# Antibody Fv design against a DUF7673 domain-containing protein

Target sequence: MPEDQLKNTLDELFQYQTERPAIRKAGIDALVRLVPVALRDTGQSGVVARFLLGLYNGPAHPFDLTELRRLDVGLFDDFIAVLRLDNTPEQEVHTYLPNGDAIWQELRGNWA

Starting Fv: VH: EVKLHQSGAELVNPGASVKISCKAPGYSSGNNRREWVKQRPGHGLEWIGEIKIRKGETNYNEKFKDKATFTADTSSNTAYMQLSSLTSDDSAVYYCAKRNLRYWGQGTTVTVSS VL: DIELTQSPSSMYASLGERVTITCKASQDRKLPINWFQQKPGKSPKTLIYHTFFLEDGVPSRFSGSGSGQDYSLIISSLEFEDMGIYYCLQHGALPRTFGGGTKLELK

This is the structural model for those sequences.
Amino acid sequence: MPEDQLKNTLDELFQYQTERPAIRKAGIDALVRLVPVALRDTGQSGVVARFLLGLYNGPAHPFDLTELRRLDVGLFDDFIAVLRLDNTPEQEVHTYLPNGDAIWQELRGNWA
Amino acid sequence: EVKLHQSGAELVNPGASVKISCKAPGYSSGNNRREWVKQRPGHGLEWIGEIKIRKGETNYNEKFKDKATFTADTSSNTAYMQLSSLTSDDSAVYYCAKRNLRYWGQGTTVTVSS
Amino acid sequence: DIELTQSPSSMYASLGERVTITCKASQDRKLPINWFQQKPGKSPKTLIYHTFFLEDGVPSRFSGSGSGQDYSLIISSLEFEDMGIYYCLQHGALPRTFGGGTKLELK
């Protein structure tokens, strides 16, 4: 491997390892903010719930990307943070929360 | 927050039936489950069961499946619970609730007397 | 059925005191626990849902904790309006079940 290609590969691996703790924290914090919204009975609750169900089981709960246009900026930023976390998944999305199985059971019961 | 509104108190004879209503004003999306709970002094609270208003699907606590019958009117967003063959043990306050017992109605007192 | 054993059944506490009410489940599993308060002649008012989440409009002095079999409601600094009866309930299994209640009175 040419020396320049090896250096670029090593730099990418080092940057990934450096950034991953911050991405994980931001994604988990965003997930913690999104769950209460999904569990309410408001206009935004359904959009957030379908997003969270889609991350859990995409084939069973497809998410319409045009629903992103309905989110306020804070919720949209939270979606992006969760997507960055889940883009390189370390564990299932519901397992980041201490009662995640019960939460996703309620989301399915409310929206599936 | 949307409040659940229940029908008024009932004074009924033993052996009769009573039907309690539970209405949520406005639109509610999703499966729209409505739950029922019995409360008597000295007996605590007991979950009677639930109905999915749009689908009409029900889940009953086995203890109450021969006592309670759930129906719903989707157009008015109203759930109903009928209690049959009333005895003094059925005298209680009955609550409706939703979102896994997170939001509660004001309660309906049923008094069974002769 | 999952049995919830709530303790204490009644207690006295002083204004400003930290109060802890416990709810023990008959099964060792992570249960979604709600905590609610009921005042005489009134309907239940949810304080905590899904074990950890504070209900909208409920003061931040209320918190929930627990997992497995042991769950707690904590009032960090008791206020006069906190008197009433507190209940836990589980909604992880059917039928839904309730604790026996804790009557909280001012000392």

The site combines helical residues (Val35, Pro36, Leu39, Gly43, Ala102, Ile103, Glu106 and Gly109 to Trp111) with loop residues (Arg40 to Thr42, Pro98, Asn99 and Ala112). Binder residues are marked HC (heavy chain) or LC (light chain) and numbered sequentially along each chain; unmarked residues belong to the target.

All structures and binding effects here are computed, not measured. Each mutant is compared with the parent, the best design up to that point.

## The light-chain face and CDR-H1

LC p.Phe53Ser + LC p.Gly92Ser is predicted to bind far worse than the parent. LC Phe53, in CDR-L2, lies against Val35, Pro36 and Ile103, while LC Gly92, in CDR-L3, only grazes Gln105. The mutant cannot be placed reliably on the target. Serine probably covers the hydrophobic patch poorly, though neither replacement is tested alone.

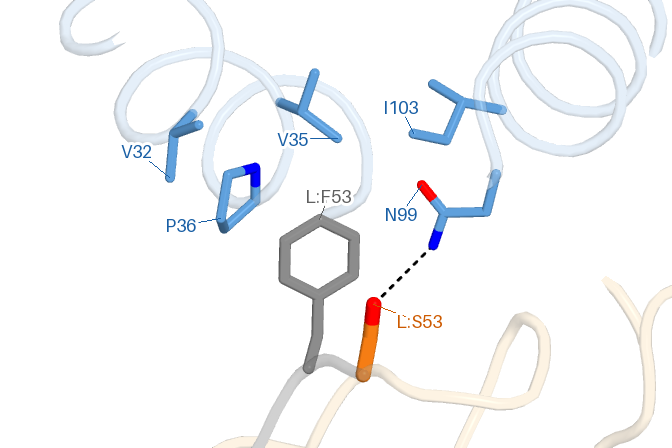
LC p.Phe53Ser near Val35, Pro36 and Ile103, with the old side chain gray, the new one orange and target residues blue. These views use one predicted model apiece and draw its polar contacts as dashes; the text counts only contacts that most of the models share.

For HC p.Asn31Val + HC p.Arg33Lys + LC p.Tyr49Arg, the computed call is greatly weakened binding. In the parent, HC Asn31 hydrogen-bonds to the backbone of Gly109, Asn110 and Ala112, HC Arg33 bonds to Asn110, and framework residue LC Tyr49 rests on Leu39. No dependable binding mode emerges for the mutant, so the cause is unresolved.

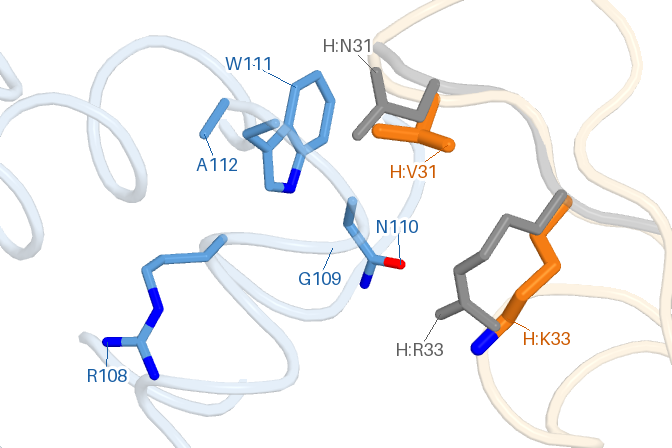
HC p.Asn31Val + HC p.Arg33Lys beside target residues Arg108 to Ala112.

The predicted affinity of HC p.Ser29Pro is improved. Both serine and proline pack against Trp111 from CDR-H1. Proline may offer the indole a better nonpolar surface or stiffen the loop. This mutant becomes the parent.

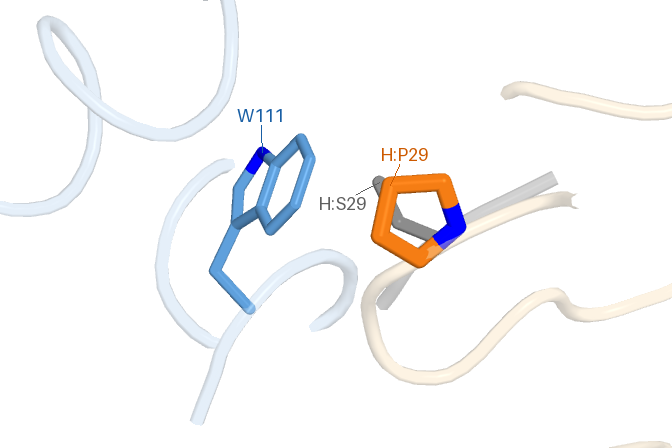
HC p.Ser29Pro beside Trp111.

Following LC p.Tyr49Asn, the Fv is expected to bind much less tightly. Tyrosine packs against Leu39, which the smaller, polar asparagine hardly reaches. HC Arg102 picks up packing on Leu39, but HC Arg33 loses its bond to Asn110. The ring may both cover the leucine and support nearby loops.

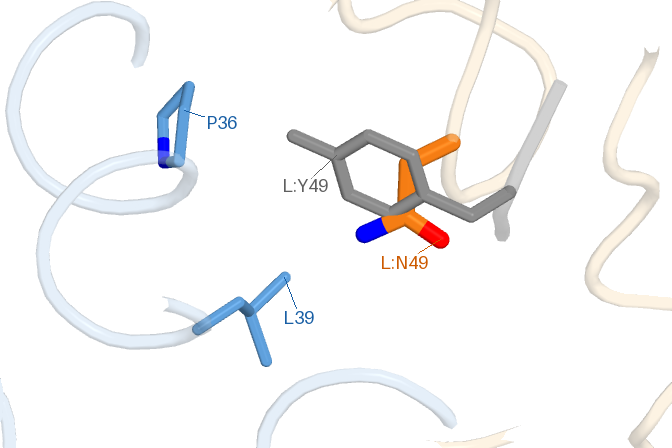
LC p.Tyr49Asn near Pro36 and Leu39.

## The target loops and the Asn110 region

HC p.Arg99Met + LC p.Asp56Trp gives a lower modelled affinity. The parent's salt bridges from HC Arg99 (CDR-H3) to Asp41 and from LC Asp56 (CDR-L2) to Arg40 disappear. Methionine packs on Arg40 and Asp41, while tryptophan finds no lasting partner. LC Pro32 also stops packing on Ala102, and LC His50 on Leu39, although new hydrogen bonds reach the Gly109 and Ile103 backbone. The decline cannot be assigned to the lost charges alone.

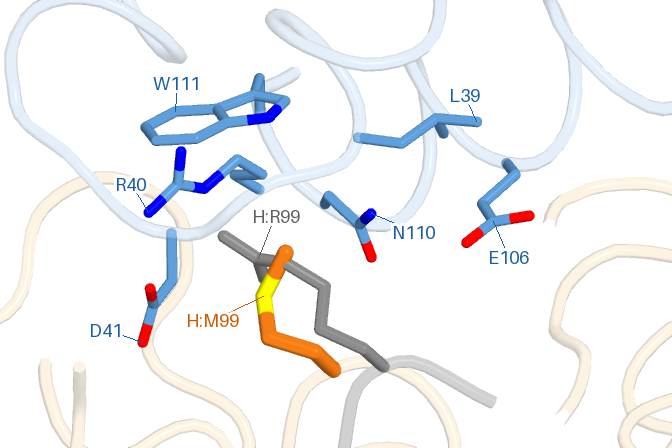
HC p.Arg99Met near Arg40, Asp41 and Asn110.

HC p.Arg33Leu + HC p.Lys52Arg + LC p.Arg29Val is predicted to be superior to the parent. HC Leu33 gives up the bond to Asn110, but HC Arg52 in CDR-H2 now supplies one, also packing on Gly109 and bonding to its backbone. The lysine had no steady contact, and guanidinium plausibly suits these acceptors better.

LC position 29 has no stable target contact in either form. Elsewhere, HC Ser28 bonds to Asp41 and LC Leu31 packs on Pro98 and Asn99, while HC Asn31 loses some contacts. All three replacements carry forward, their individual contributions unknown.

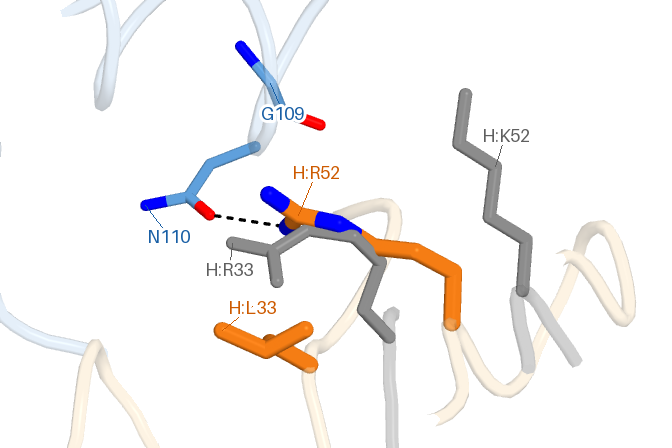
HC p.Lys52Arg + HC p.Arg33Leu near Gly109 and Asn110.

For HC p.Asn32Gly + LC p.Leu31Ile + LC p.Pro32Gly, computed binding is sharply weakened. In CDR-L1, isoleucine keeps leucine's contacts with Pro98 and Asn99, but glycine largely loses proline's packing on Ala102. HC position 32, previously just brushing Asp41, takes over the backbone bond to Asn110 from HC Asn31. The Fv shifts, making new contacts at Arg108 and Gly109 and losing the HC Ser28 bond to Asp41. The glycines may leave the loops too flexible.

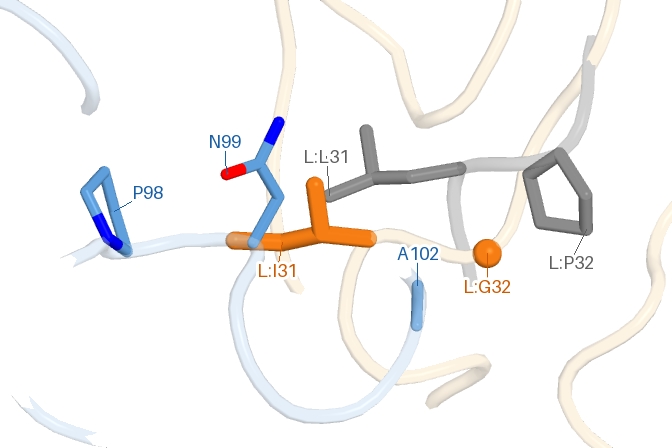
LC p.Leu31Ile + LC p.Pro32Gly near Pro98, Asn99 and Ala102.

With HC p.Asn32Ile + HC p.Arg99Gln, predicted affinity is improved. Isoleucine packs against Asp41 and Asn110, where asparagine made little contact. Glutamine trades arginine's contacts with Arg40, Asp41 and Asn110, salt bridge included, for a hydrogen bond to the Leu39 backbone. HC Pro29 gains packing on Asp41 and Thr42, and the HC Gly30 backbone bonds to Asp41. Closer seating of CDR-H1 may outweigh these losses and the reduced packing of LC Tyr49 on Leu39 and LC Phe53 on Pro36. The pair enters the parent.

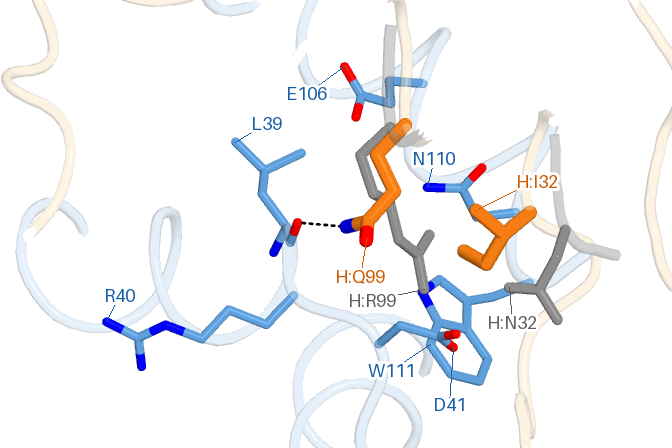
HC p.Arg99Gln + HC p.Asn32Ile near Leu39, Asp41 and Asn110.

Following HC p.Gln99Ser + HC p.Asn100Tyr, the Fv is expected to bind about as tightly as the parent. Serine loses the Leu39 backbone bond and only skims Glu106. Tyrosine packs against Glu106 where asparagine hydrogen-bonded to it. The added packing may offset the lost bonds, and the parent stays.

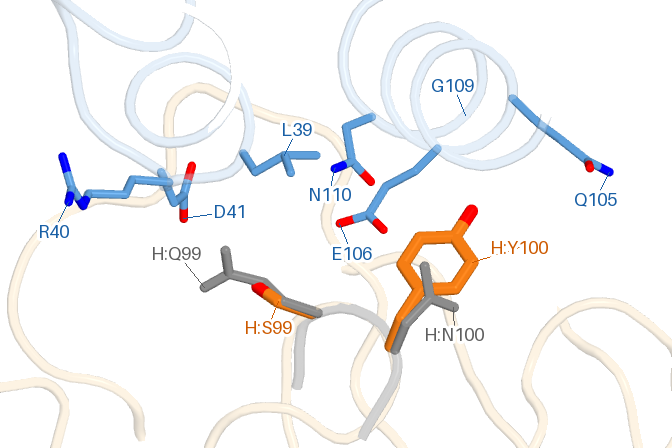
HC p.Gln99Ser + HC p.Asn100Tyr near Leu39 and Glu106.

HC p.Ile32Val + HC p.Arg52Leu gives a much lower modelled affinity. Valine, one carbon shorter, no longer holds Asp41 or Asn110, and leucine cannot donate arginine's bonds to Gly109 and Asn110. HC Pro29 leaves Thr42, and HC Gly30 loses its bond to Asp41. LC Tyr49 and LC Phe53 recover their earlier packing, apparently too little to compensate.

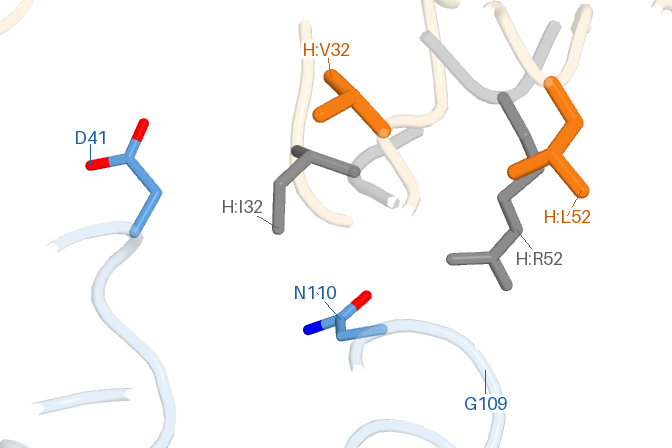
HC p.Ile32Val + HC p.Arg52Leu near Asp41, Gly109 and Asn110.

## CDR-L2 and neighbouring residues

LC p.Asp56Tyr is predicted to be on par with the parent, which is kept. The salt bridge to Arg40 goes, and tyrosine makes no steady contact in its place. The ion pair appears to add little, perhaps because water competes for both charges.

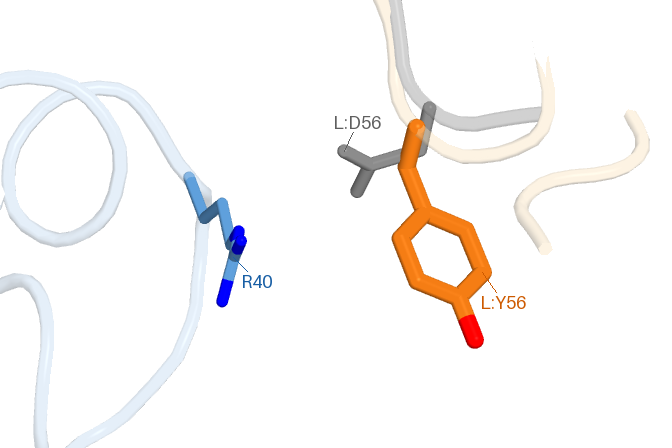
LC p.Asp56Tyr beside Arg40.

For LC p.Phe52Leu, computed binding is essentially unchanged. Phenylalanine packs on Pro98 and Asn99, and leucine on Pro98 only. A smaller hydrophobic side chain seems sufficient, but it is not adopted.

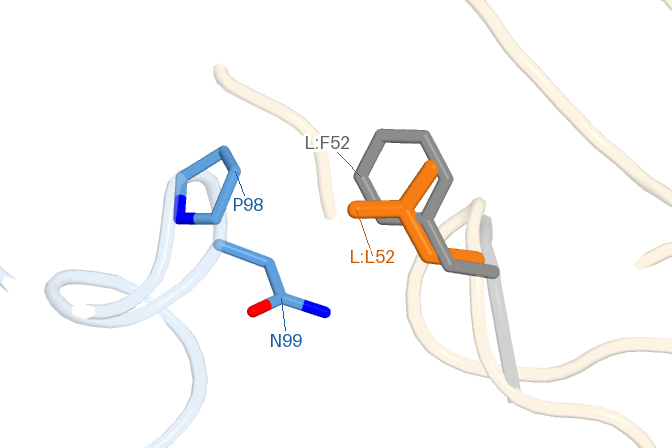
LC p.Phe52Leu near Pro98 and Asn99.

The predicted affinity of LC p.Asp56Glu is about the same, so aspartate stays. The longer acid preserves the salt bridge to Arg40. Together with the tyrosine mutant, this suggests a tolerant position.

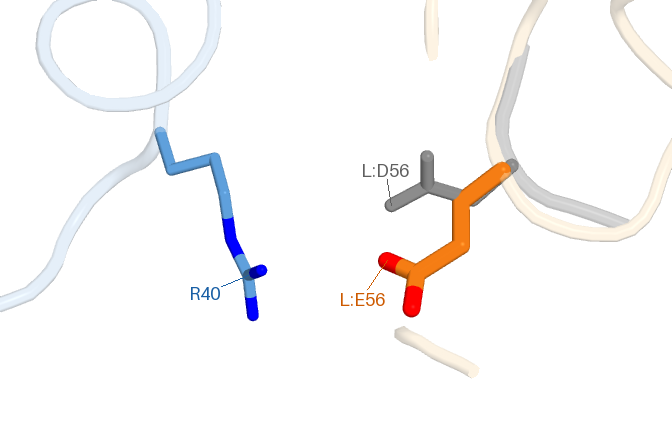
LC p.Asp56Glu beside Arg40.

Following HC p.Leu33Ala + LC p.Leu31Trp + LC p.Tyr49Leu, the Fv is expected to bind far less tightly. HC position 33 has no steady target contact either way, and tryptophan keeps the packing on Pro98 and Asn99. LC position 49 loses its faint contact with Pro36 and Leu39. LC Phe53 gains Val32 and Pro36, but LC Phe52 leaves Pro98 and HC Gly30 loses its Asp41 bond. These modest changes do not readily explain so large a drop.

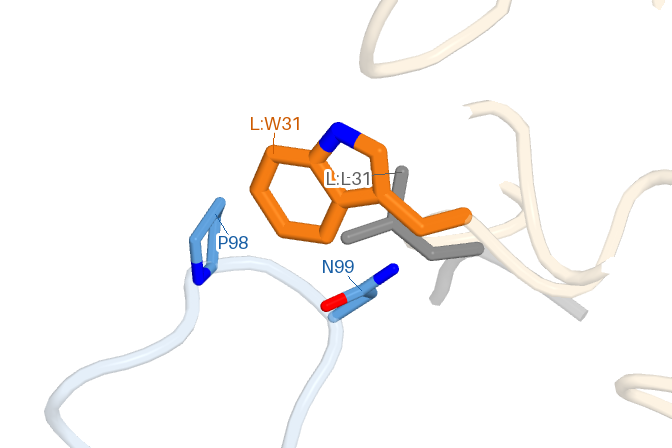
LC p.Leu31Trp near Pro98 and Asn99.

## CDR-H1 and CDR-H3

HC p.Ser28Asn + HC p.Gly30Ile + HC p.Asn100Phe gives a lower modelled affinity. HC Asn28 keeps the bond to Asp41, and phenylalanine packs on Glu106 instead of bonding to it. HC Ile30 packs on Asp41 and Trp111 but lacks glycine's backbone bond to Asp41. HC Pro29 loses its packing on Asp41, Thr42 and Trp111, suggesting that the added bulk displaces it.

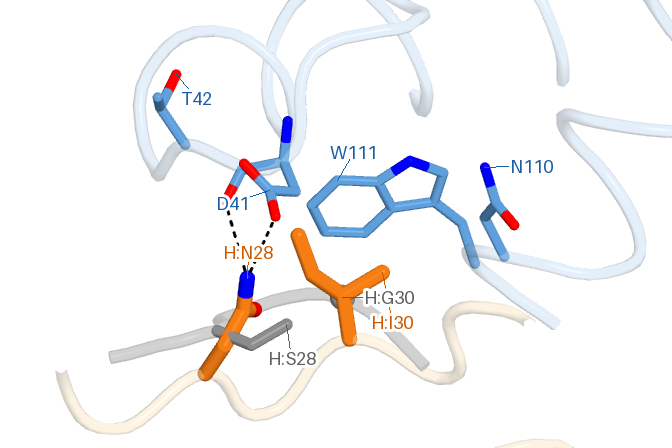
HC p.Ser28Asn + HC p.Gly30Ile near Asp41, Thr42 and Trp111.

## The resulting interface

The best design carries HC p.Ser29Pro + HC p.Asn32Ile + HC p.Arg33Leu + HC p.Lys52Arg + HC p.Arg99Gln + LC p.Arg29Val. It is predicted to bind far better than the starting Fv, with a confidently modelled interface.

Final Fv: VH: EVKLHQSGAELVNPGASVKISCKAPGYSPGNILREWVKQRPGHGLEWIGEIRIRKGETNYNEKFKDKATFTADTSSNTAYMQLSSLTSDDSAVYYCAKQNLRYWGQGTTVTVSS VL: DIELTQSPSSMYASLGERVTITCKASQDVKLPINWFQQKPGKSPKTLIYHTFFLEDGVPSRFSGSGSGQDYSLIISSLEFEDMGIYYCLQHGALPRTFGGGTKLELK

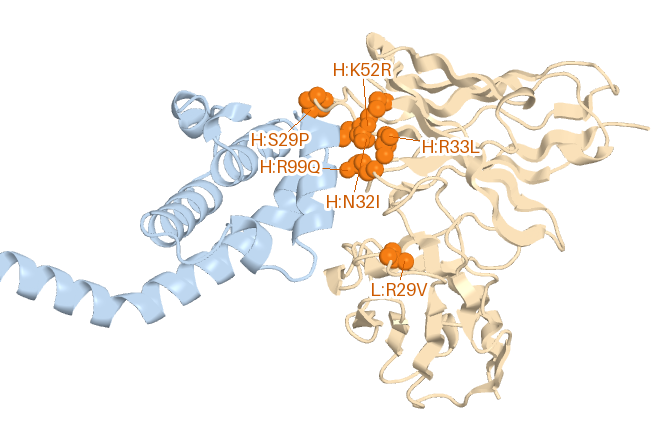
The final complex, with the target pale blue, the binder pale orange and side chains that differ from the start as orange spheres.

The predictions favor a close-fitting CDR-H1 around Asp41, Thr42, Asn110 and Trp111, with a hydrogen-bonding side chain at HC 28, proline at HC 29, glycine at HC 30 and isoleucine at HC 32. They also favor a long donor, arginine, at HC 52 for Gly109 and Asn110. Of these choices, only the proline is tested alone.

On the light chain, they favor keeping LC Phe53 over Val35, Leu39 and Ile103, LC Pro32 on Ala102, and hydrophobic side chains at LC 31 and 52 beside Pro98. LC His50 and HC Arg102 supply hydrogen bonds but are never varied. LC Tyr49 is worth keeping despite its faint final contact, since every mutant replacing it fares far worse.

Salt bridges to Arg40 and Asp41 appear dispensable, and LC 56 and the HC 99–100 pair allow some variation. The predictions argue against mutants that add glycines to the contact loops, crowd HC Pro29, shorten HC 32 and 52 together, or put small polar residues at LC 49 or 53.